# Mutational analysis of a minibinder against kinesin light chain

The target is kinesin light chain from Rotaria sordida, possibly a single domain of it.

Target sequence: MMEDGSKRLKDAAHVLNSMGNVLYRHEKDDEALECHQKALKIQEKYYPSNQVDIATSLNNIGKILTHQEKHNEALEYYQQASTIYEKLYPSDHVSLTDTLNNIGVSHEKQKNQKMALDYFKRASKLNVKFRPLDHENLKRIKDGIRRLPATK

Starting binder sequence: MKLTKEEKKEKLKKLLEQLADMLEKGEASEEELDYVLSRLKEVGIDGKMDEEILKVLSKAYERIMEDINKEKQ

The two are predicted to dock like this:
């Protein structure tokens, strides 16, 4: 039987992720990153079977690193998140779509245009398949494709 | 639908109390946190409100860690 302290560590990780998200909105990137990293450490050590939570923390860390223009580091976290979401596919297709689009943006910023296009197209395909009425999200993804010189 | 300034403050107060109560009871699942935080965002949160949300979350985190430490002893 898991101890009550173990359950509370899961709650602590969720609170840390929430704090990280609020700090990120408040443009306190370093503090936000610390919160998500602490959450990830708790999740990996105590709740490794909860892969969705781990992937969420990885994706959030990637987003903060992208905002800091640390695109190579961001890609490392995004790729780990996408691997998890792909194993859970189709149950977490929304999260996979968002992560694929984020990878596309990171490659775009690194001027890896072919890779960026590949990831944007993969995200677009999932969005059309599962969320055909989410025109706002689809427009966001297609705008990424339009920014690439190879697509003009 | 526009809310008055007083209606926004009252709604924000209730949502913050809901968040604090949920965290005190140990009901801090990601889905429930996301729900309450999204409702706070809908009311039109500015940077000052983010500070109030952070105070509630930080206090809850400290309480959770205190409970964990007591169980270790």
């Amino acid at each position: 039987m898991m101890e009550d302290g173990s359950k509370r560590l899961k709650d602590a990780a969720h609170v840390l992720n929430s704090m990280g998200n609020v700090l990120y909105r408040h443009e306190k990137d370093d503090e936000a990153l610390e919160c998500h990293q602490k959450a990830l450490k708790i999740q990996e050590k105590y709740y490794p079977s909860n892969q969705v939570d781990i992937a969420t923390s990885l994706n959030n860390i990637g987003k903060i690193l992208t905002h800091q223009e640390k695109h190579n580091e961001a890609l490392e976290y995004y790729q780990q998140a996408s691997t998890i979401y792909e194993k859970l596919y189709p149950s977490d297709h929304v999260s996979l779509t968002d992560t694929l689009n984020n990878i596309g943006v990171s490659h775009e910023k690194q001027k890896n245009q072919k890779m960026a296009l590949d990831y944007f197209k993969r995200a677009s395909k999932l969005n059309v398949k599962f969320r055909p009425l989410d025109h706002e999200n689809l427009k966001r993804i297609k705008d990424g494709i339009r920014r690439l010189p190879a697509t003009k | 639908m526009k809310l008055t300034k007083e209606e926004k403050k009252e709604k924000l107060k209730k949502l913050l109390e809901q968040l604090a109560d949920m965290l005190e009871k140990g009901e801090a699942s990601e889905e429930e946190l996301d729900y309450v935080l999204s409702r706070l965002k809908e009311v039109g949160i500015d940077g000052k409100m983010d500070e109030e949300i952070l105070k509630v979350l930080s206090k809850a985190y400290e309480r959770i860690m205190e409970d964990i430490n007591k169980e270790k002893q």

All structures and binding effects here are computed estimates that await experimental confirmation.

1. The first mutant is E30Q/S38D/K41E, all in binder helix 2. Glu30 rests against target His14, close to the like-charged target Asp53, while Ser38 and Lys41 make no steady contact. The complex is predicted to be more stable, and this mutant replaces the starting design as the baseline. Gln30 keeps the His14 contact and hydrogen-bonds to target Asn17 and Ser18. Binder Glu41 meets target Arg25, and the backbone of binder Glu27 bonds to target Asp11. The neutral amide plausibly relieves repulsion while adding hydrogen bonds, though no mutation is isolated.

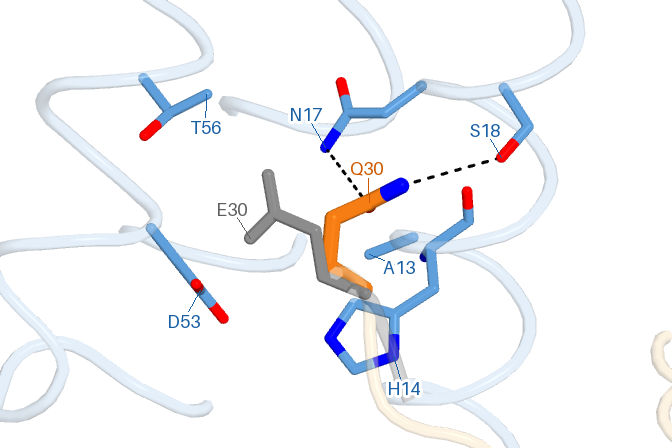
E30Q, with the old side chain in gray, the new one in orange and target residues, including His14, Asn17, Ser18 and Asp53, in blue. Dashes in these pictures mark polar contacts in a single prediction; the discussion ignores those that don't recur across predictions.

2. In D34A/Y61R, the binder's Asp34 originally grazes target Ser18 and Asn21, and its helix 3 Tyr61 lies against target Ala12 and Leu16. The variant shows greatly reduced predicted binding and is dropped. No reliable pose emerges, but a charged arginine probably suits this nonpolar patch less than an aromatic ring does.

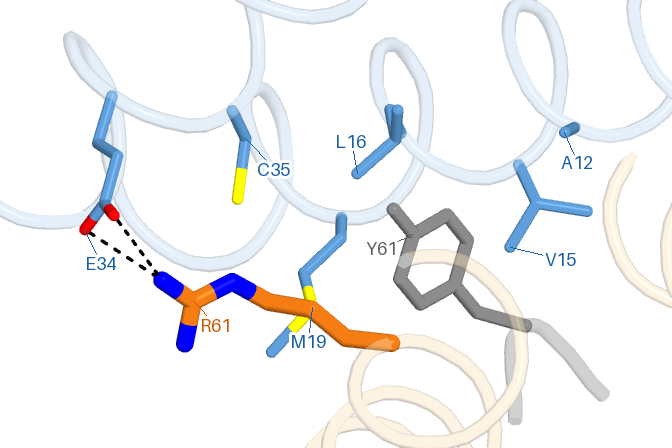
Y61R, with target residues including Ala12, Val15, Leu16 and Met19.

3. E27H/L33Y/E51L alters the binder's loop residue Glu27, backbone-bonded to target Asp11; Leu33, against target His14; and Glu51, at the edge of target His26. The model suggests much lower affinity, so the baseline stays. Tyr33 still meets His14, but His27 and Leu51 have no steady partner, and binder Gln30 loses target Ser18. Disturbed hydrogen bonding around the loop may be responsible.

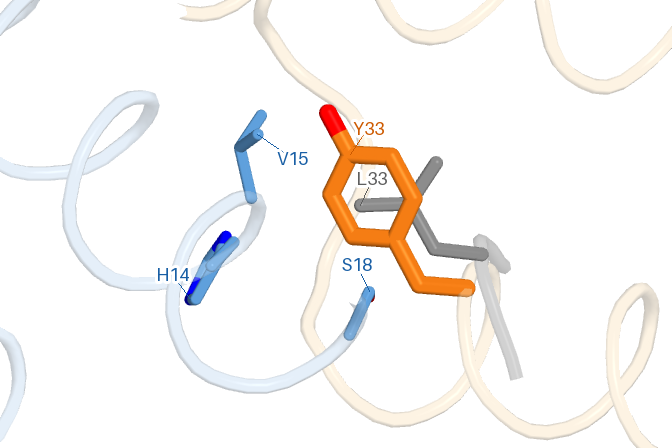
L33Y beside target His14, Val15 and Ser18.

4. E27K/I53K replaces the binder's Asp11-bonded Glu27 and its Ile53, which skims target Val22 and Arg25. In terms of predicted binding, this is a large step backward and is discarded. Lys27 makes no steady contact, and Lys53 lies on Val22 near the positive Arg25. The pose shifts: binder Asp34 bonds to target His14, but binder Ala28 and Gln30 leave it. Both repulsion and lost loop contacts could contribute.

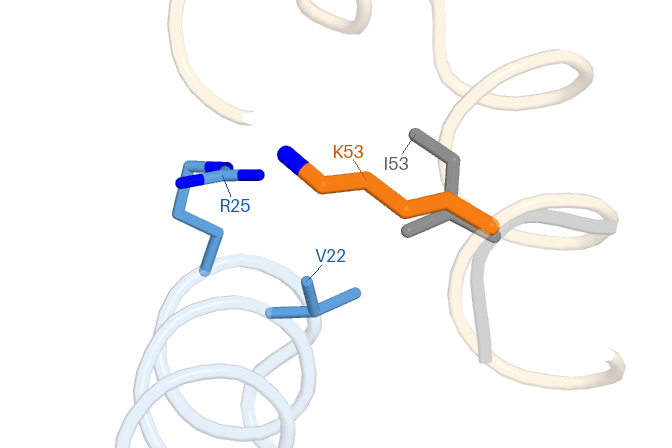
I53K beside target Val22 and Arg25.

5. Q30E/I64M/E71N changes the binder's Gln30, which contacts target His14, Asn17 and Ser18; Ile64, against target Arg8, Asp11 and Ala12; and Glu71, near target Asp4 and Gly5. The computed effect is unfavorable, and the baseline holds. In a shifted pose, Met64 also reaches target Val15, and Glu30 forms a salt bridge with target Lys10. However, Glu30 sits near target Asp53 and gives up Asn17 and Ser18, apparently a poor exchange.

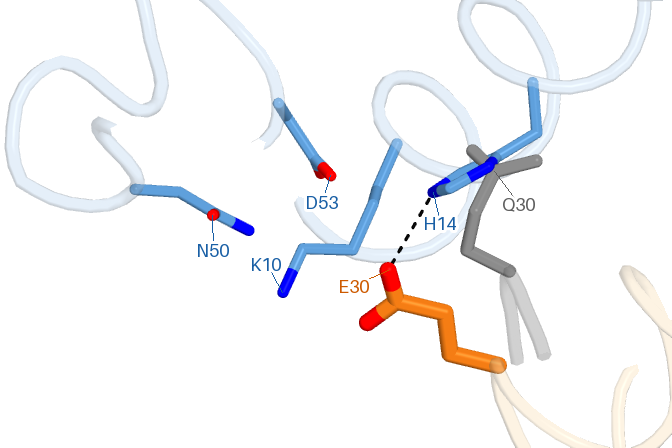
Q30E with target Lys10, His14, Asn50 and Asp53, the old binder overlaid on the new pose.

6. Q30E/I64M/D67Q repeats two of those mutations and replaces binder Asp67, the salt-bridge partner of target Arg8. The binder is predicted to underperform the baseline and is set aside. Gln67 hydrogen-bonds to Arg8 instead, Met64 leaves Arg8, and Glu30 again approaches target Asp53. As in mutant 5, the loop's backbone bonds to target Asp11 and His14 disappear, which points toward the shared mutations.

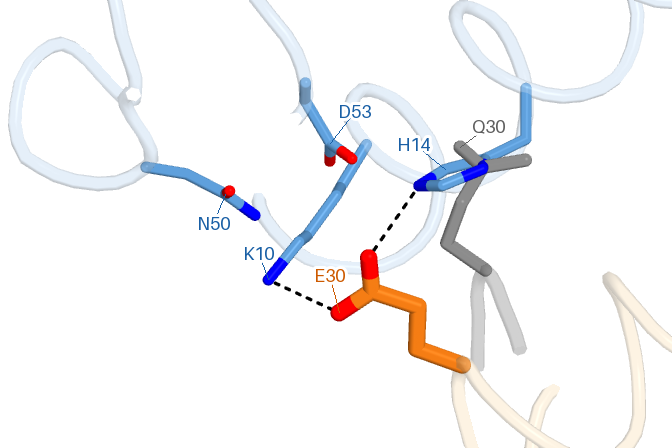
Q30E with target Lys10, His14 and Asp53, the old binder superposed on the new pose.

7. I53F/I64V changes binder Ile53, peripheral to target Val22 and Arg25, and binder Ile64, seated on target Arg8, Asp11 and Ala12. The modelled complex is far less stable, and the mutant is dropped. Its pose is uncertain. Valine may underfill its site or phenylalanine may crowd its own, but the two cannot be separated.

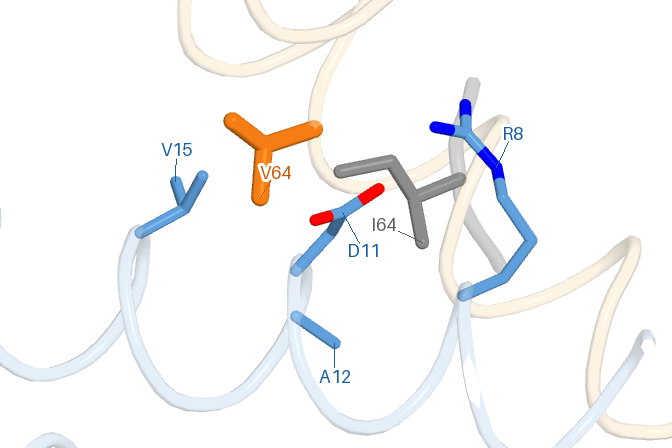
I64V overlaid on the earlier pose, with target Arg8, Asp11, Ala12 and Val15.

8. E27N/E71H replaces binder Glu27, bonded to target Asp11, and binder Glu71, which brushes target Asp4 and Gly5. The variant shows reduced predicted binding and is not kept. Neither new residue finds a steady partner. Binder Ala28 moves its backbone bond from target His14 to Lys7, and binder Gln30 loses target Asn17 and Ser18, again implicating the loop region.

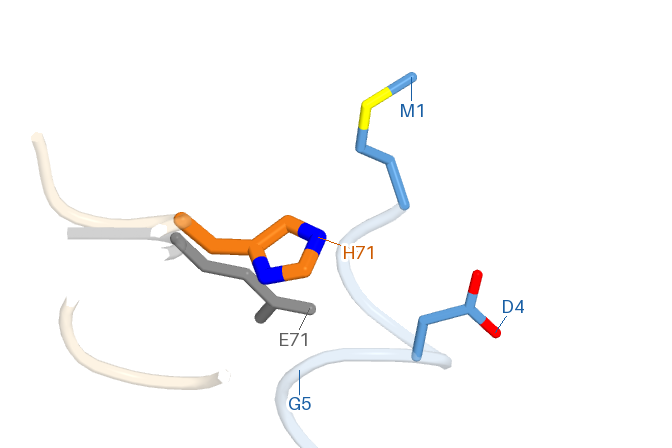
E71H near target Met1, Asp4 and Gly5.

9. L23Y/D50S/Y61R alters the binder's Leu23, which grazes target Val15; Asp50, against target Val22 and salt-bridged to target Arg25; and Tyr61, on target Ala12 and Leu16. The model suggests far lower affinity, leaving the baseline in place. No dependable pose is found. Y61R is shared with mutant 2, which strengthens suspicion of it, although serine also removes the charge that pairs with Arg25.

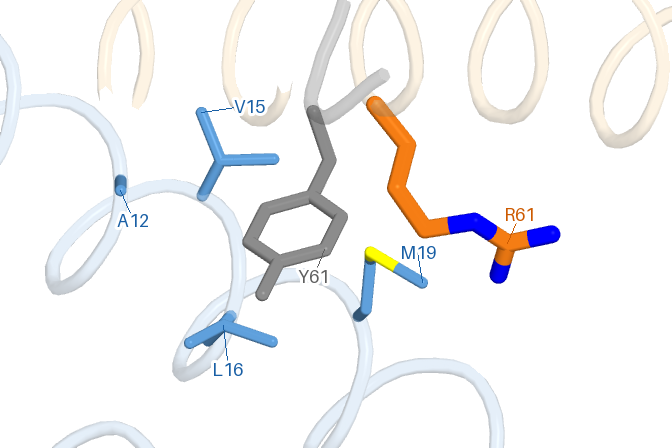
Y61R overlaid on the earlier pose, with target Ala12, Val15, Leu16 and Met19.

10. In G26Y/M65I, both original binder residues are marginal: loop Gly26 near target Arg8 and Asp11, and Met65 near target Ala12. For predicted binding this is a major setback, and it is discarded. With no credible pose, contacts offer no explanation. The loop may need glycine's small size or backbone freedom.

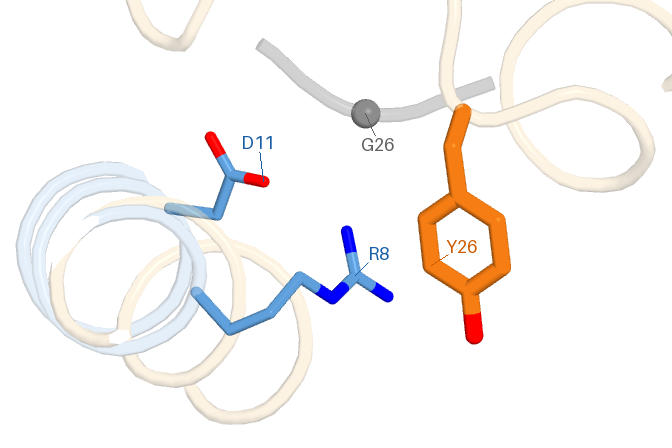
G26Y overlaid on the earlier pose, with target Arg8 and Asp11.

11. L12E/E41R replaces binder Leu12, in helix 1 with no steady target contact, and binder Glu41, against target Arg25. The computed effect is favorable, and this mutant becomes the baseline. Glu12 stays off the interface, and Arg41 lies against Arg25 despite their like charges. Binder Gln30 gains a hydrogen bond to the target His14 backbone and binder Asp50 gains one to target His26, while binder Leu37 leaves target Ser18. The mutated residues' own contacts do not explain the gain.

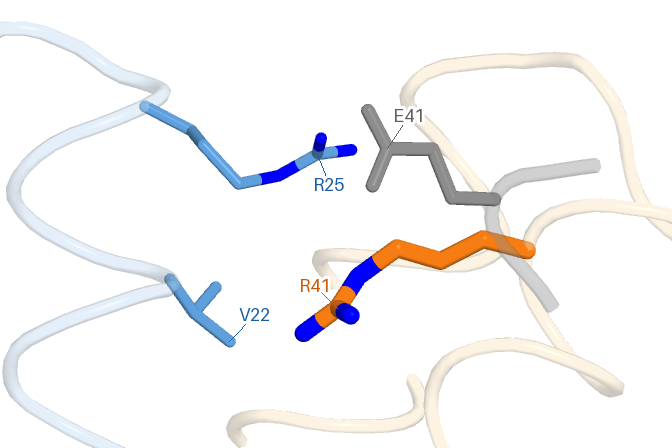
E41R beside target Val22 and Arg25.

12. L23Y/G26R/S29H changes binder residues that only brush target Val15, Asp11 and His14, respectively. The binder is predicted to fall far short of the baseline and is dropped. Tyr23 settles on Val15, but Arg26 meets the like-charged target Arg8. Binder Glu27 loses Asp11, and binder Gln30 loses target Asn17 and the His14 backbone. As in mutant 10, a bulky residue at 26 may distort the loop.

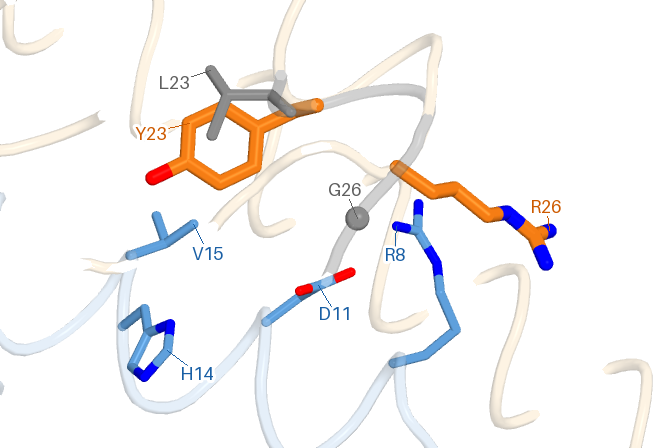
L23Y and G26R with target Arg8, Asp11, His14 and Val15.

13. S58Q/I64F/E71Y replaces the binder's Ile64, on target Arg8, Asp11 and Ala12, along with Ser58 and Glu71, which graze target Met19 and Gly5/Ser6, respectively. The predicted complex is much less stable, so the baseline stands. Phe64 contacts target Ala12 and Val15, and Tyr71 contacts Gly5. The pose shifts, breaking the salt bridge from binder Asp50 to target Arg25. The larger side chains may displace helix 3.

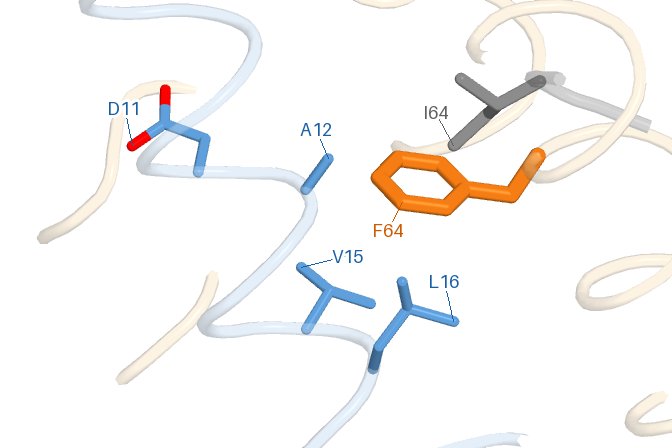
I64F with target Asp11, Ala12, Val15 and Leu16, the old binder overlaid on the new pose.

14. Q30E/E52A changes binder Gln30, bonded to target His14, Asn17 and Ser18, and binder Glu52, which has no steady contact. The variant shows sharply reduced predicted binding and is not kept. Glu30 still touches His14 but loses those hydrogen bonds and lies near target Asp53, and the loop's backbone bonds vanish. Since Ala52 is off the interface, this is the clearest indication that glutamine suits position 30 better.

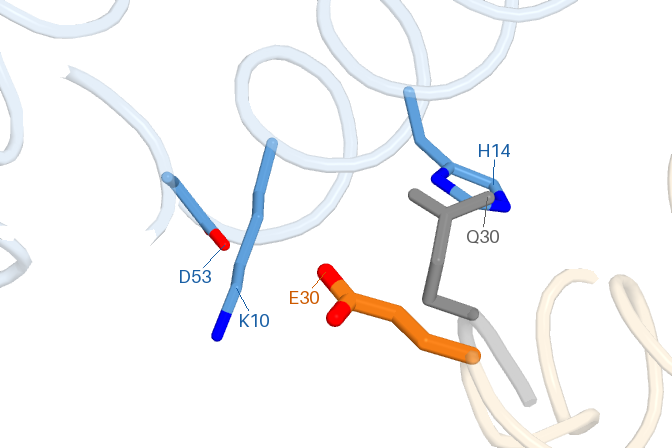
Q30E with target Lys10, His14 and Asp53, the old binder overlaid on the new pose.

15. E27D/A28E/Q30S alters the binder's Glu27, now salt-bridged to target Lys7 as well as bonded to Asp11; Ala28, backbone-bonded to target His14; and Gln30, bonded to target His14, Asn17 and Ser18. The model suggests much lower affinity, and the mutant is discarded. Asp27 disengages, Glu28 sits near the negative Asp11, and Ser30 merely touches His14. Shorter side chains and repulsion probably combine to undo this polar network.

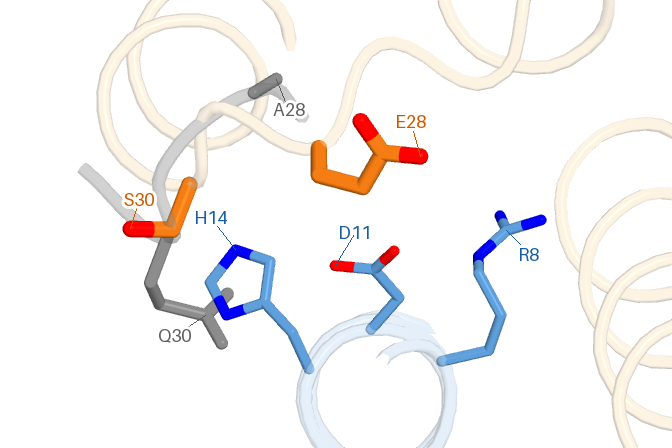
Q30S and A28E with target Arg8, Asp11 and His14, the old binder overlaid on the new pose.

16. E27G/Y35D replaces binder Glu27, partner of target Lys7 and Asp11, and binder Tyr35, which has no steady contact. Predicted binding neither gains nor loses appreciably, and the baseline is retained. Gly27 gives up the salt bridge but keeps the backbone bond to Asp11, which histidine, lysine, asparagine and aspartate all lose. Backbone placement therefore seems more important here than charge.

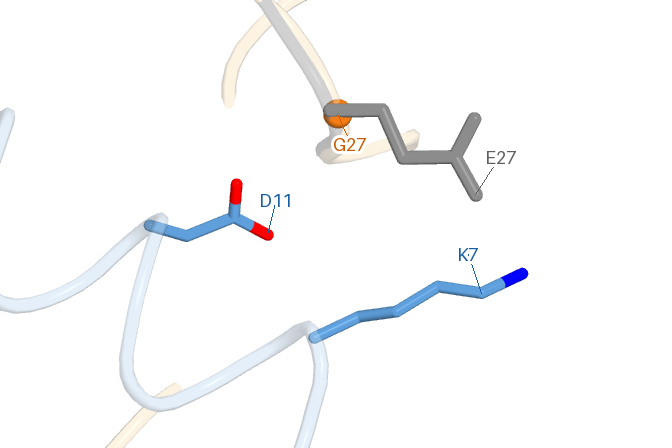
E27G beside target Lys7 and Asp11.

17. R41E/G44D changes binder Arg41, against target Arg25, and binder Gly44, which has no steady contact. The computed effect is roughly neutral, and the baseline is retained. Glu41 forms a salt bridge with Arg25, while Asp44 finds no partner. Position 41 apparently tolerates either charge, suggesting that the gain in mutant 11 may owe more to L12E.

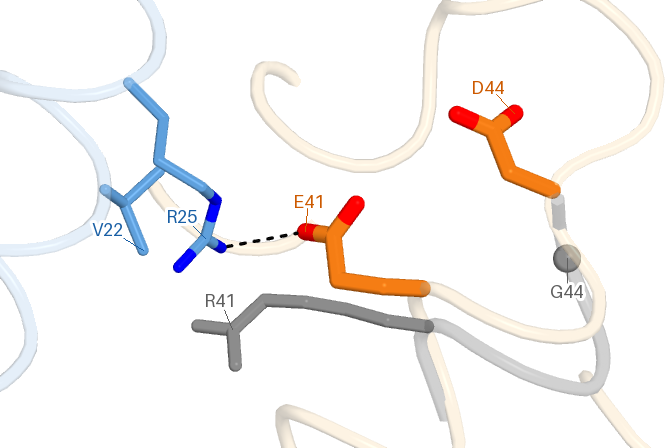
R41E and G44D with target Val22 and Arg25.

The best design is mutant 11, carrying L12E/E30Q/S38D/K41R relative to the start. It is predicted to bind far better than the starting design, with a confidently modelled interface.

Final binder sequence: MKLTKEEKKEKEKKLLEQLADMLEKGEASQEELDYVLDRLREVGIDGKMDEEILKVLSKAYERIMEDINKEKQ

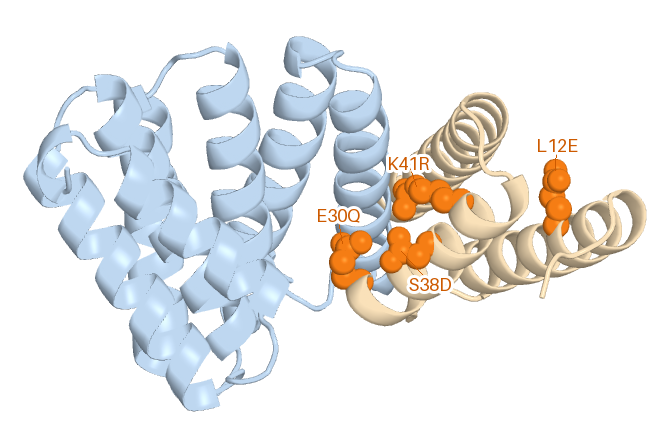
The final complex, with the target in pale blue, the binder in pale orange and side chains that differ from the start as orange spheres.

The predictions favor a hydrophobic face on binder helix 3: Leu54 on target Met19 and Leu23, Leu57 on target Val15, Ser18 and Met19, Tyr61 on target Ala12 and Leu16, and Ile64 and Ile68 around target Arg8. Acidic binder residues flank this face, with Asp50 paired to target Arg25 and Asp67 to target Arg8. Alongside, the models favor a neutral amide at binder position 30 to reach target His14, Asn17 and Ser18, and a loop whose backbone at 27 and 28 bonds to target Asp11 and His14.

Mutants with an acid at binder position 28 or 30, bulk at 26, arginine at 61, lysine or phenylalanine at 53, or a replacement for Ile64 all have weaker predicted binding. These changes are best avoided, although each is tested only alongside other mutations.